Engineer: The target is the Streptomyces protein RacP: MARKRSPAAERHAELIQIALLEAAPSGLPFKRLMGACELSQYQTRSGLTALRDLAAQKGWPPLLWTRERGYHFCASEIELEEWERAWVSEKLTQFKRMITGTLAPHLALFPRSRWANYLNTQIEAVKATLEMAASQSG

The starting nanobody, numbered sequentially along its chain, is: ELQLVESGGGLVQAGGSLTVSCAASGFKLKGYIMGWSRQAPGKERELVAYILLPTFSKYEDTVKGRFTISRDNAKNTLYLQMNSLKPEDTAMYYCARLYGVGDSPEYWGQGTQVTVSG

The two are predicted to dock like this:
Amino acid sequence: MARKRSPAAERHAELIQIALLEAAPSGLPFKRLMGACELSQYQTRSGLTALRDLAAQKGWPPLLWTRERGYHFCASEIELEEWERAWVSEKLTQFKRMITGTLAPHLALFPRSRWANYLNTQIEAVKATLEMAASQSG
Amino acid sequence: ELQLVESGGGLVQAGGSLTVSCAASGFKLKGYIMGWSRQAPGKERELVAYILLPTFSKYEDTVKGRFTISRDNAKNTLYLQMNSLKPEDTAMYYCARLYGVGDSPEYWGQGTQVTVSG
Repeated sequence: MARKRSPAAERHAELIQIALLEAAPSGLPFKRLMGACELSQYQTRSGLTALRDLAAQKGWPPLLWTRERGYHFCASEIELEEWERAWVSEKLTQFKRMITGTLAPHLALFPRSRWANYLNTQIEAVKATLEMAASQSG
Repeated sequence: ELQLVESGGGLVQAGGSLTVSCAASGFKLKGYIMGWSRQAPGKERELVAYILLPTFSKYEDTVKGRFTISRDNAKNTLYLQMNSLKPEDTAMYYCARLYGVGDSPEYWGQGTQVTVSG
């Protein structure tokens, strides 16, 4: 299925692209990007999504956000690897919270739930795979 | 008013080198994706190279390793260094601003002729 992007989101992506290229090699924090482009929060998020897709389609350096630099196109292998490791760590935390906060209580109340038992098995397998990735030394 | 003025074209022998330049006025090059297109006689215009970041440029396959795109933000000038020139590189070379998120370049200059003999 072909992805649909609104014409407005494409126009906002263009403004964001210009601002980020102007700021390069520095990046822009979200609020500074909103101000530079004169966009609302929603427009900025939608435009960023559209720009990220464009960058992938064109084989550009990925559009990343980091606390140190804000939004930027990233051509540094070291920074890309650091971002990816941080992403894995965040997802592991999210899986742990979902298991302890929802699935474990669900199974405590309804131990024979076919869905909850199935989902728990699947989530634990994904979590184990990501734990292996997170333990890879570089 | 926005202007792109190409220069530096000329006649060069096969195997030779040539640098073409593009002086921009009315806007800052740094904020845009800039590129070079060329059009040989009887052929469609083709994008040869573009620069996104000082550390990221892309090249059409037939010029990779021979051509280098660069820019000087202080002079607001874009360059294309062409080495190991071949007769098939003969074309009118146009400075291009790739506006927006689409693939359609904007051409603002009149071009500079590069002719490779031999």

Analyst: All structures and outcomes here are computed, so each verdict reflects a predicted interface rather than a laboratory measurement.

Engineer: How does L53F/G100L/D103T fare? Binder L53 grazes target L21, A24, P61 and F73, G100 brushes target E14 and Q17, and D103 forms a salt bridge with target K58.

Analyst: It scores below the start, which remains the running best. No reliable pose emerges, so the responsible replacement is unclear.

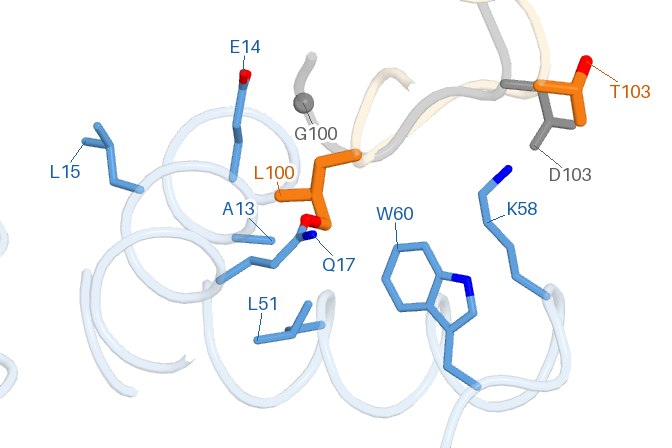
G100L and D103T near target E14, Q17 and K58, with old side chains gray, new ones orange and target residues blue. In every panel, a dashed line is a polar contact in that particular model; the description keeps to bonds found in a majority of the models.

Engineer: What about F56H/V101Y? Binder F56 rests against target W60 and P61, and V101 against target E10, E14 and L54.

Analyst: Predicted affinity is far lower, and the binder's placement is uncertain. Histidine may be too polar for that tryptophan and proline surface, and tyrosine may crowd the target's helices.

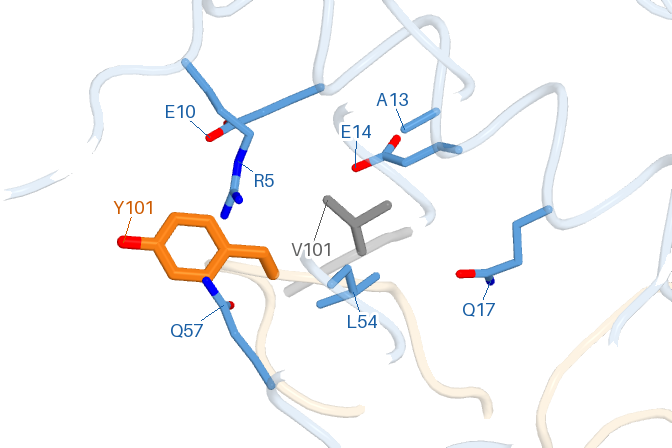
V101Y overlaid on the earlier pose, near target E10, E14 and L54.

Engineer: And I33L/F56H? Both original binder residues contact target W60.

Analyst: This variant scores far below the start, without a dependable pose. The recurring F56H is a suspect, though it is not isolated.

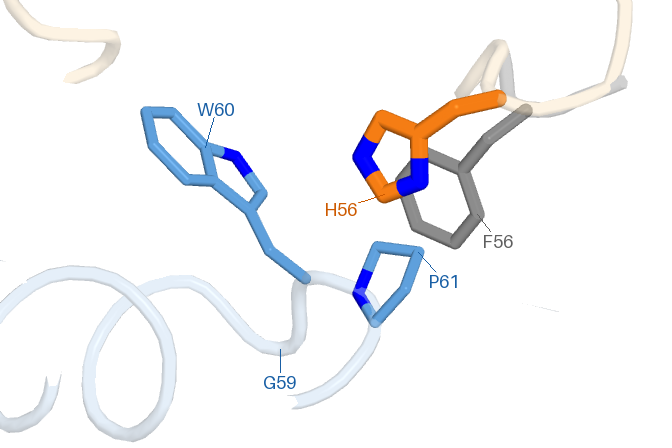
F56H overlaid on the earlier pose, beside target W60 and P61.

Engineer: Suppose those same two contacts with target W60 change through I33L/F56S.

Analyst: Predicted affinity decreases sharply. The new contacts are unresolved, but a small serine probably cannot cover the surface that phenylalanine does.

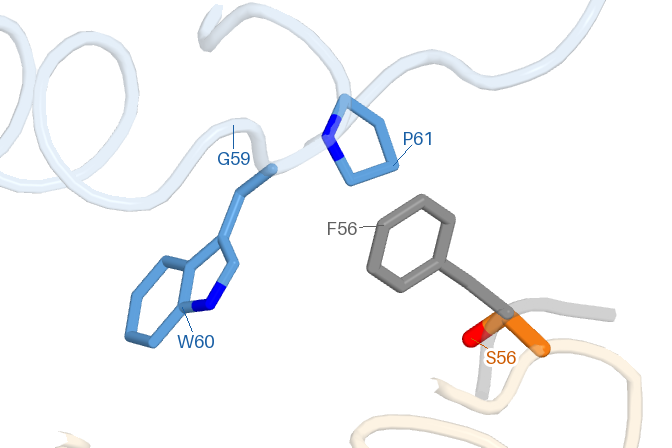
F56S overlaid on the earlier pose, beside target W60 and P61.

Engineer: In L52I/G100R, binder L52 starts against target L21 and W60, and G100 beside target E14 and Q17. What happens?

Analyst: The pair is expected to reduce affinity greatly, and no clear pose appears. Isoleucine branches closer to the backbone and may fit poorly, while arginine may need room that glycine does not.

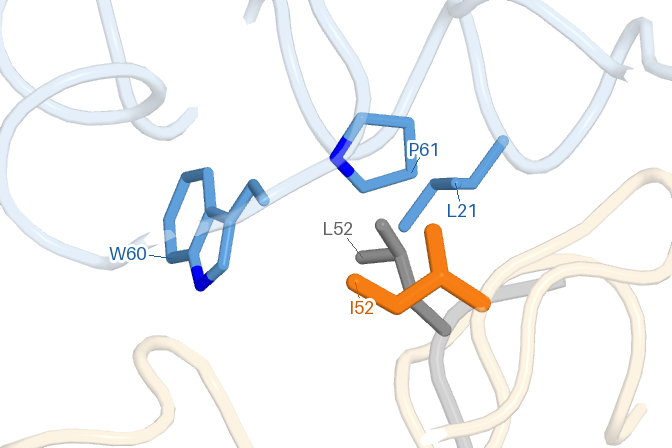
L52I near target L21, W60 and P61.

Engineer: Does F56I/V101L change much? It alters the binder's ring on target W60 and P61, and its valine on target E10, E14 and L54.

Analyst: It scores far below the running best, with no trustworthy placement. Both replacements are hydrophobic, which suggests that shape matters too.

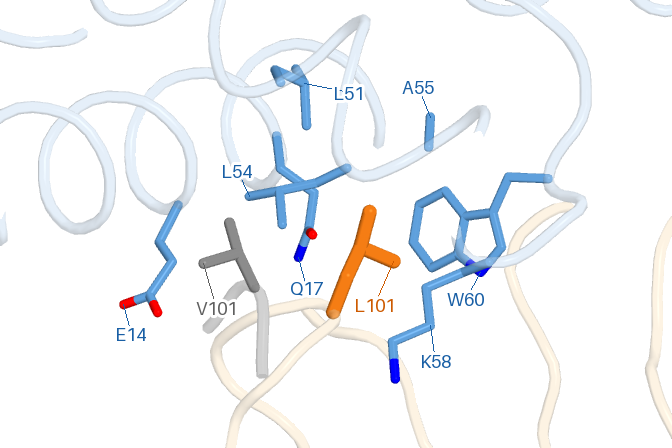
V101L near target E14, L54 and K58.

Engineer: Take Y32F/L52D. Binder Y32 lies against target I18, and L52 against target L21 and W60.

Analyst: Predicted affinity is much lower, and the geometry is unsettled. Burying aspartate's charge against nonpolar side chains is probably costly, although losing the tyrosine hydroxyl could contribute.

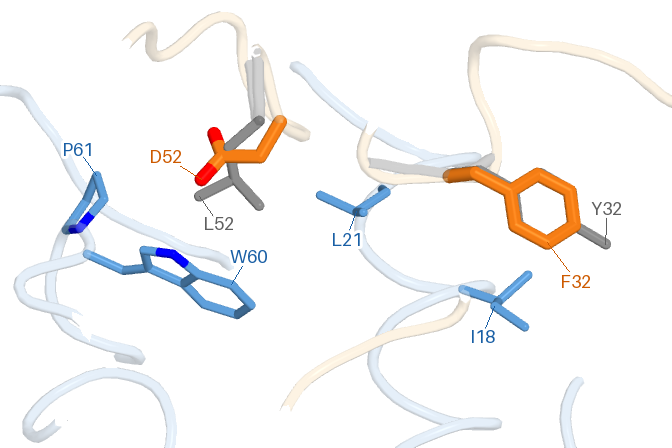
L52D and Y32F overlaid on the earlier pose, near target I18, L21 and W60.

Engineer: What does G100R/D103F do? It replaces the binder's glycine near target E14 and Q17, and its aspartate paired with target K58.

Analyst: Predicted affinity decreases. Without a credible pose, crowding by two bulky residues in the binder's CDR3 loop is only a guess.

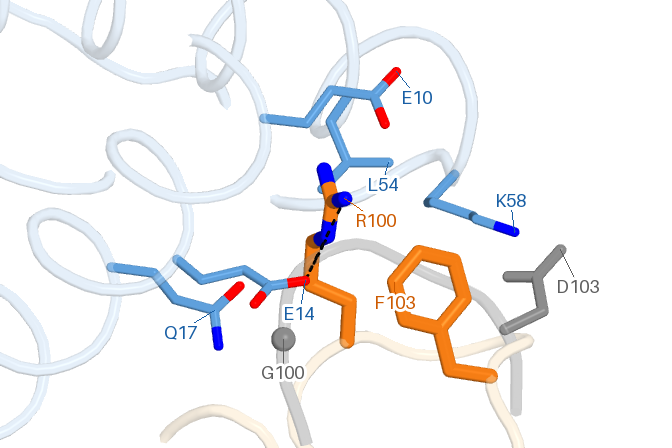
G100R and D103F near target E14, Q17 and K58.

Engineer: And F56N/K58Y? Binder F56 covers target W60 and P61, while binder K58 hydrogen bonds to the backbone of the target's own K58.

Analyst: That variant scores below the start and cannot be placed reliably. Losing either the aromatic packing or the hydrogen bond could explain it.

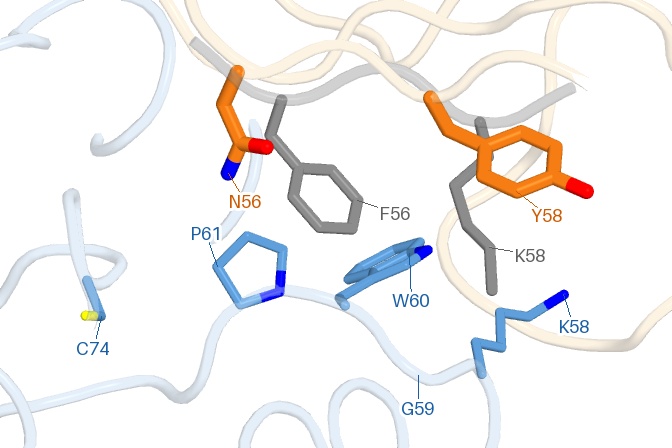
F56N and K58Y near target K58, W60 and P61.

Engineer: Consider L53W/G102E. Binder L53 only skims target L21, A24, P61 and F73, and binder G102 has no consistent partner.

Analyst: It is expected to reduce affinity substantially, and its contacts are uncertain. Tryptophan may be too large, or glutamate may disturb the loop.

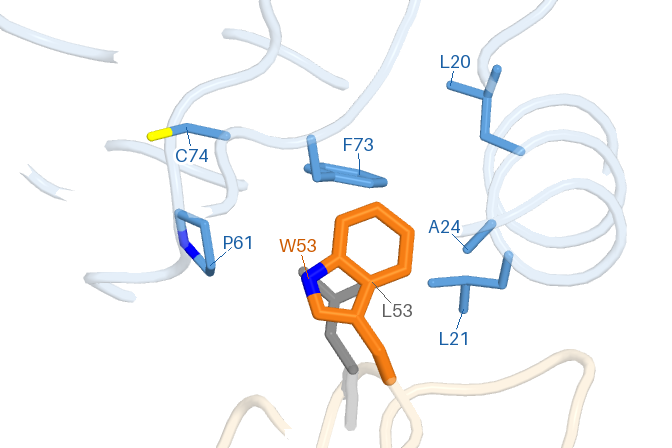
L53W near target L21, A24, P61 and F73.

Engineer: How about K28R/L29F/Y99D? In the binder, K28 lightly touches target E22, L29 makes no lasting contact, and Y99 grazes target E14.

Analyst: Predicted affinity increases, and all three replacements enter the running best. Binder R28 packs against target E22 and forms a salt bridge, while binder I33 gains contact with target Q17, and L53 with target L21. Binder F29 still lacks a steady partner, and D99 puts a like charge near target E14. The salt bridge plausibly helps, but no replacement is tested alone.

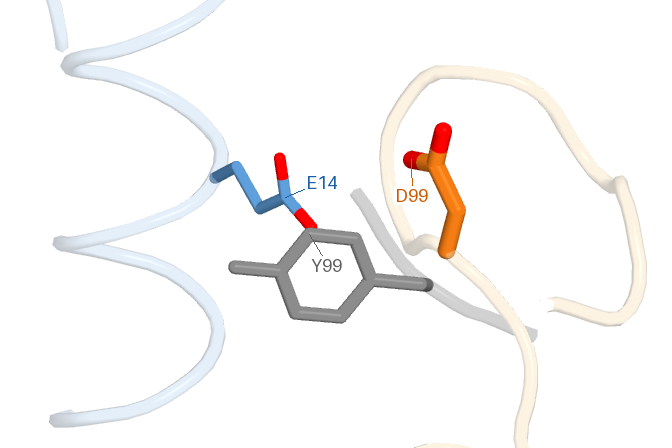
Y99D beside target E14.

Engineer: From there, what of I33N/G100R? Binder I33 now contacts target Q17 and W60, and G100 brushes target E14, Q17, L54 and W60.

Analyst: It scores far below the running best, with no convincing pose. Asparagine probably weakens nonpolar packing. Every variant enlarging binder G100 has also scored lower, though always alongside other replacements.

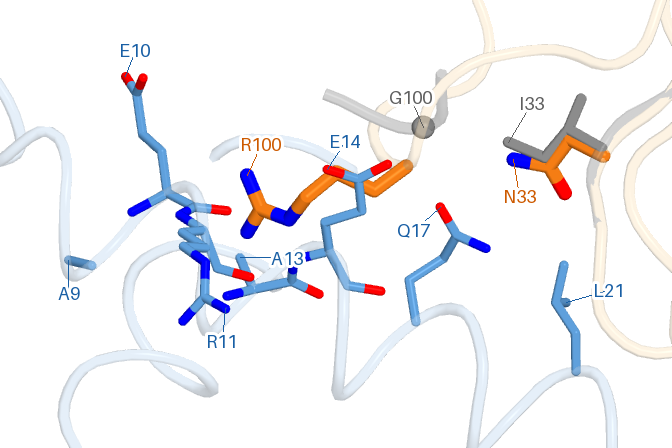
G100R and I33N overlaid on the earlier pose, near target E14, Q17 and L21.

Engineer: And I33L/G102S? Again binder I33 starts on target Q17 and W60, while binder G102 has no regular contact.

Analyst: Predicted affinity is higher, so both carry forward. Binder L33 packs against target W60 but no longer Q17, and S102 grazes target K58. That lysine gains hydrogen bonds to the backbones of binder G100 and V101, plus packing from binder D103. Binder V101 loses its packing against target E14. The benefit may come from CDR3 settling around the lysine.

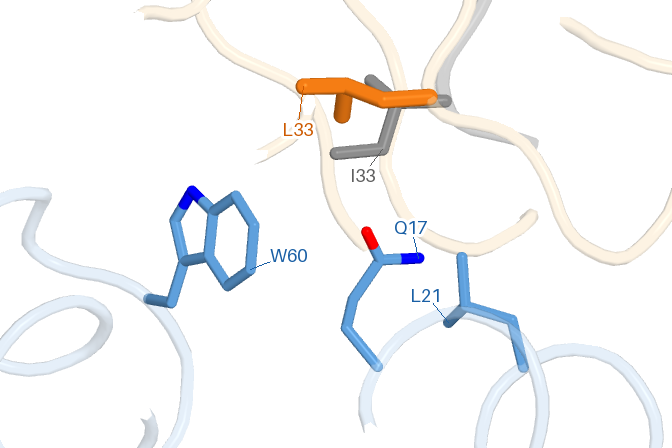
I33L near target Q17, L21 and W60.

Engineer: What follows from L33I/D103T? Binder L33 sits on target W60, and D103 both packs against target K58 and pairs with its charge.

Analyst: This variant is expected to enhance affinity and becomes the running best. The restored binder I33 still contacts target W60, while T103 hydrogen bonds to target K58 and packs against both. Backbone hydrogen bonds form from binder G100 to target Q17 and binder S102 to target K58. Those from binder G31 to target Q17, and binder G100 and V101 to target K58, disappear.

Threonine's hydroxyl and methyl may suit this mixed polar and nonpolar site. D103T also appears in the first variant, so that decline may reflect its companions or the different background.

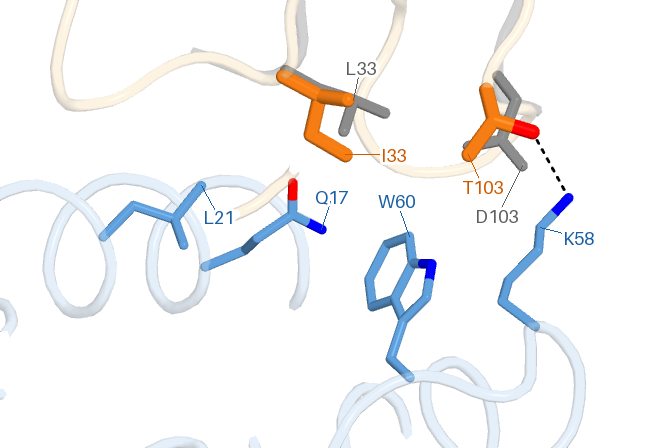
D103T and L33I near target Q17, K58 and W60.

Engineer: How does G31Y/V101N compare? Binder G31 skims target I18, L21 and E22, and V101 rests on target E10.

Analyst: Predicted affinity decreases steeply, and no firm pose emerges. Tyrosine may crowd the target helix, or asparagine may lose valine's packing.

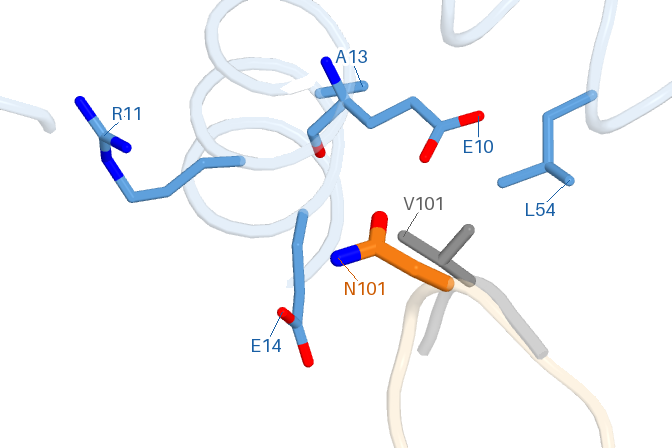
V101N overlaid on the earlier pose, near target E10, E14 and L54.

Engineer: Which design is best overall?

Analyst: The one carrying K28R/L29F/Y99D/G102S/D103T, which scores far above the start and has a confidently predicted interface: ELQLVESGGGLVQAGGSLTVSCAASGFRFKGYIMGWSRQAPGKERELVAYILLPTFSKYEDTVKGRFTISRDNAKNTLYLQMNSLKPEDTAMYYCARLDGVSTSPEYWGQGTQVTVSG

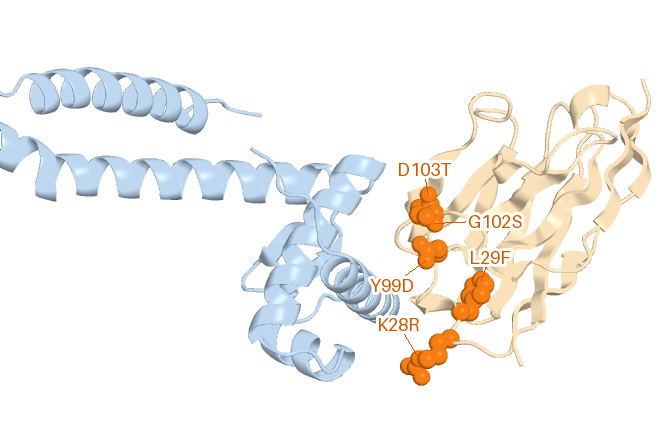
The final complex, with the target pale blue, the binder pale orange and side chains differing from the start as orange spheres.

Engineer: What does this target want from a binder?

Analyst: The predictions favor a hydrophobic core over target L21, W60 and P61, with aliphatic side chains at binder 33, 52 and 53 and phenylalanine at 56. Alongside it, binder Y50 hydrogen bonds to target W60, and Y32 covers target I18.

Around that core, they favor binder R28 pairing with target E22, and binder K30 and K58 bonding to target backbone. In CDR3, compact residues fare best: the backbone of binder G100 bonds to target E14 and Q17, V101 rests on target E10, and S102 and T103 hold target K58.

Although the replacements come in groups, the pattern argues against polar residues at binder 33, 52 or 56, reshaping binder L52, F56 or V101, and adding bulk at binder 31, 53 or 100.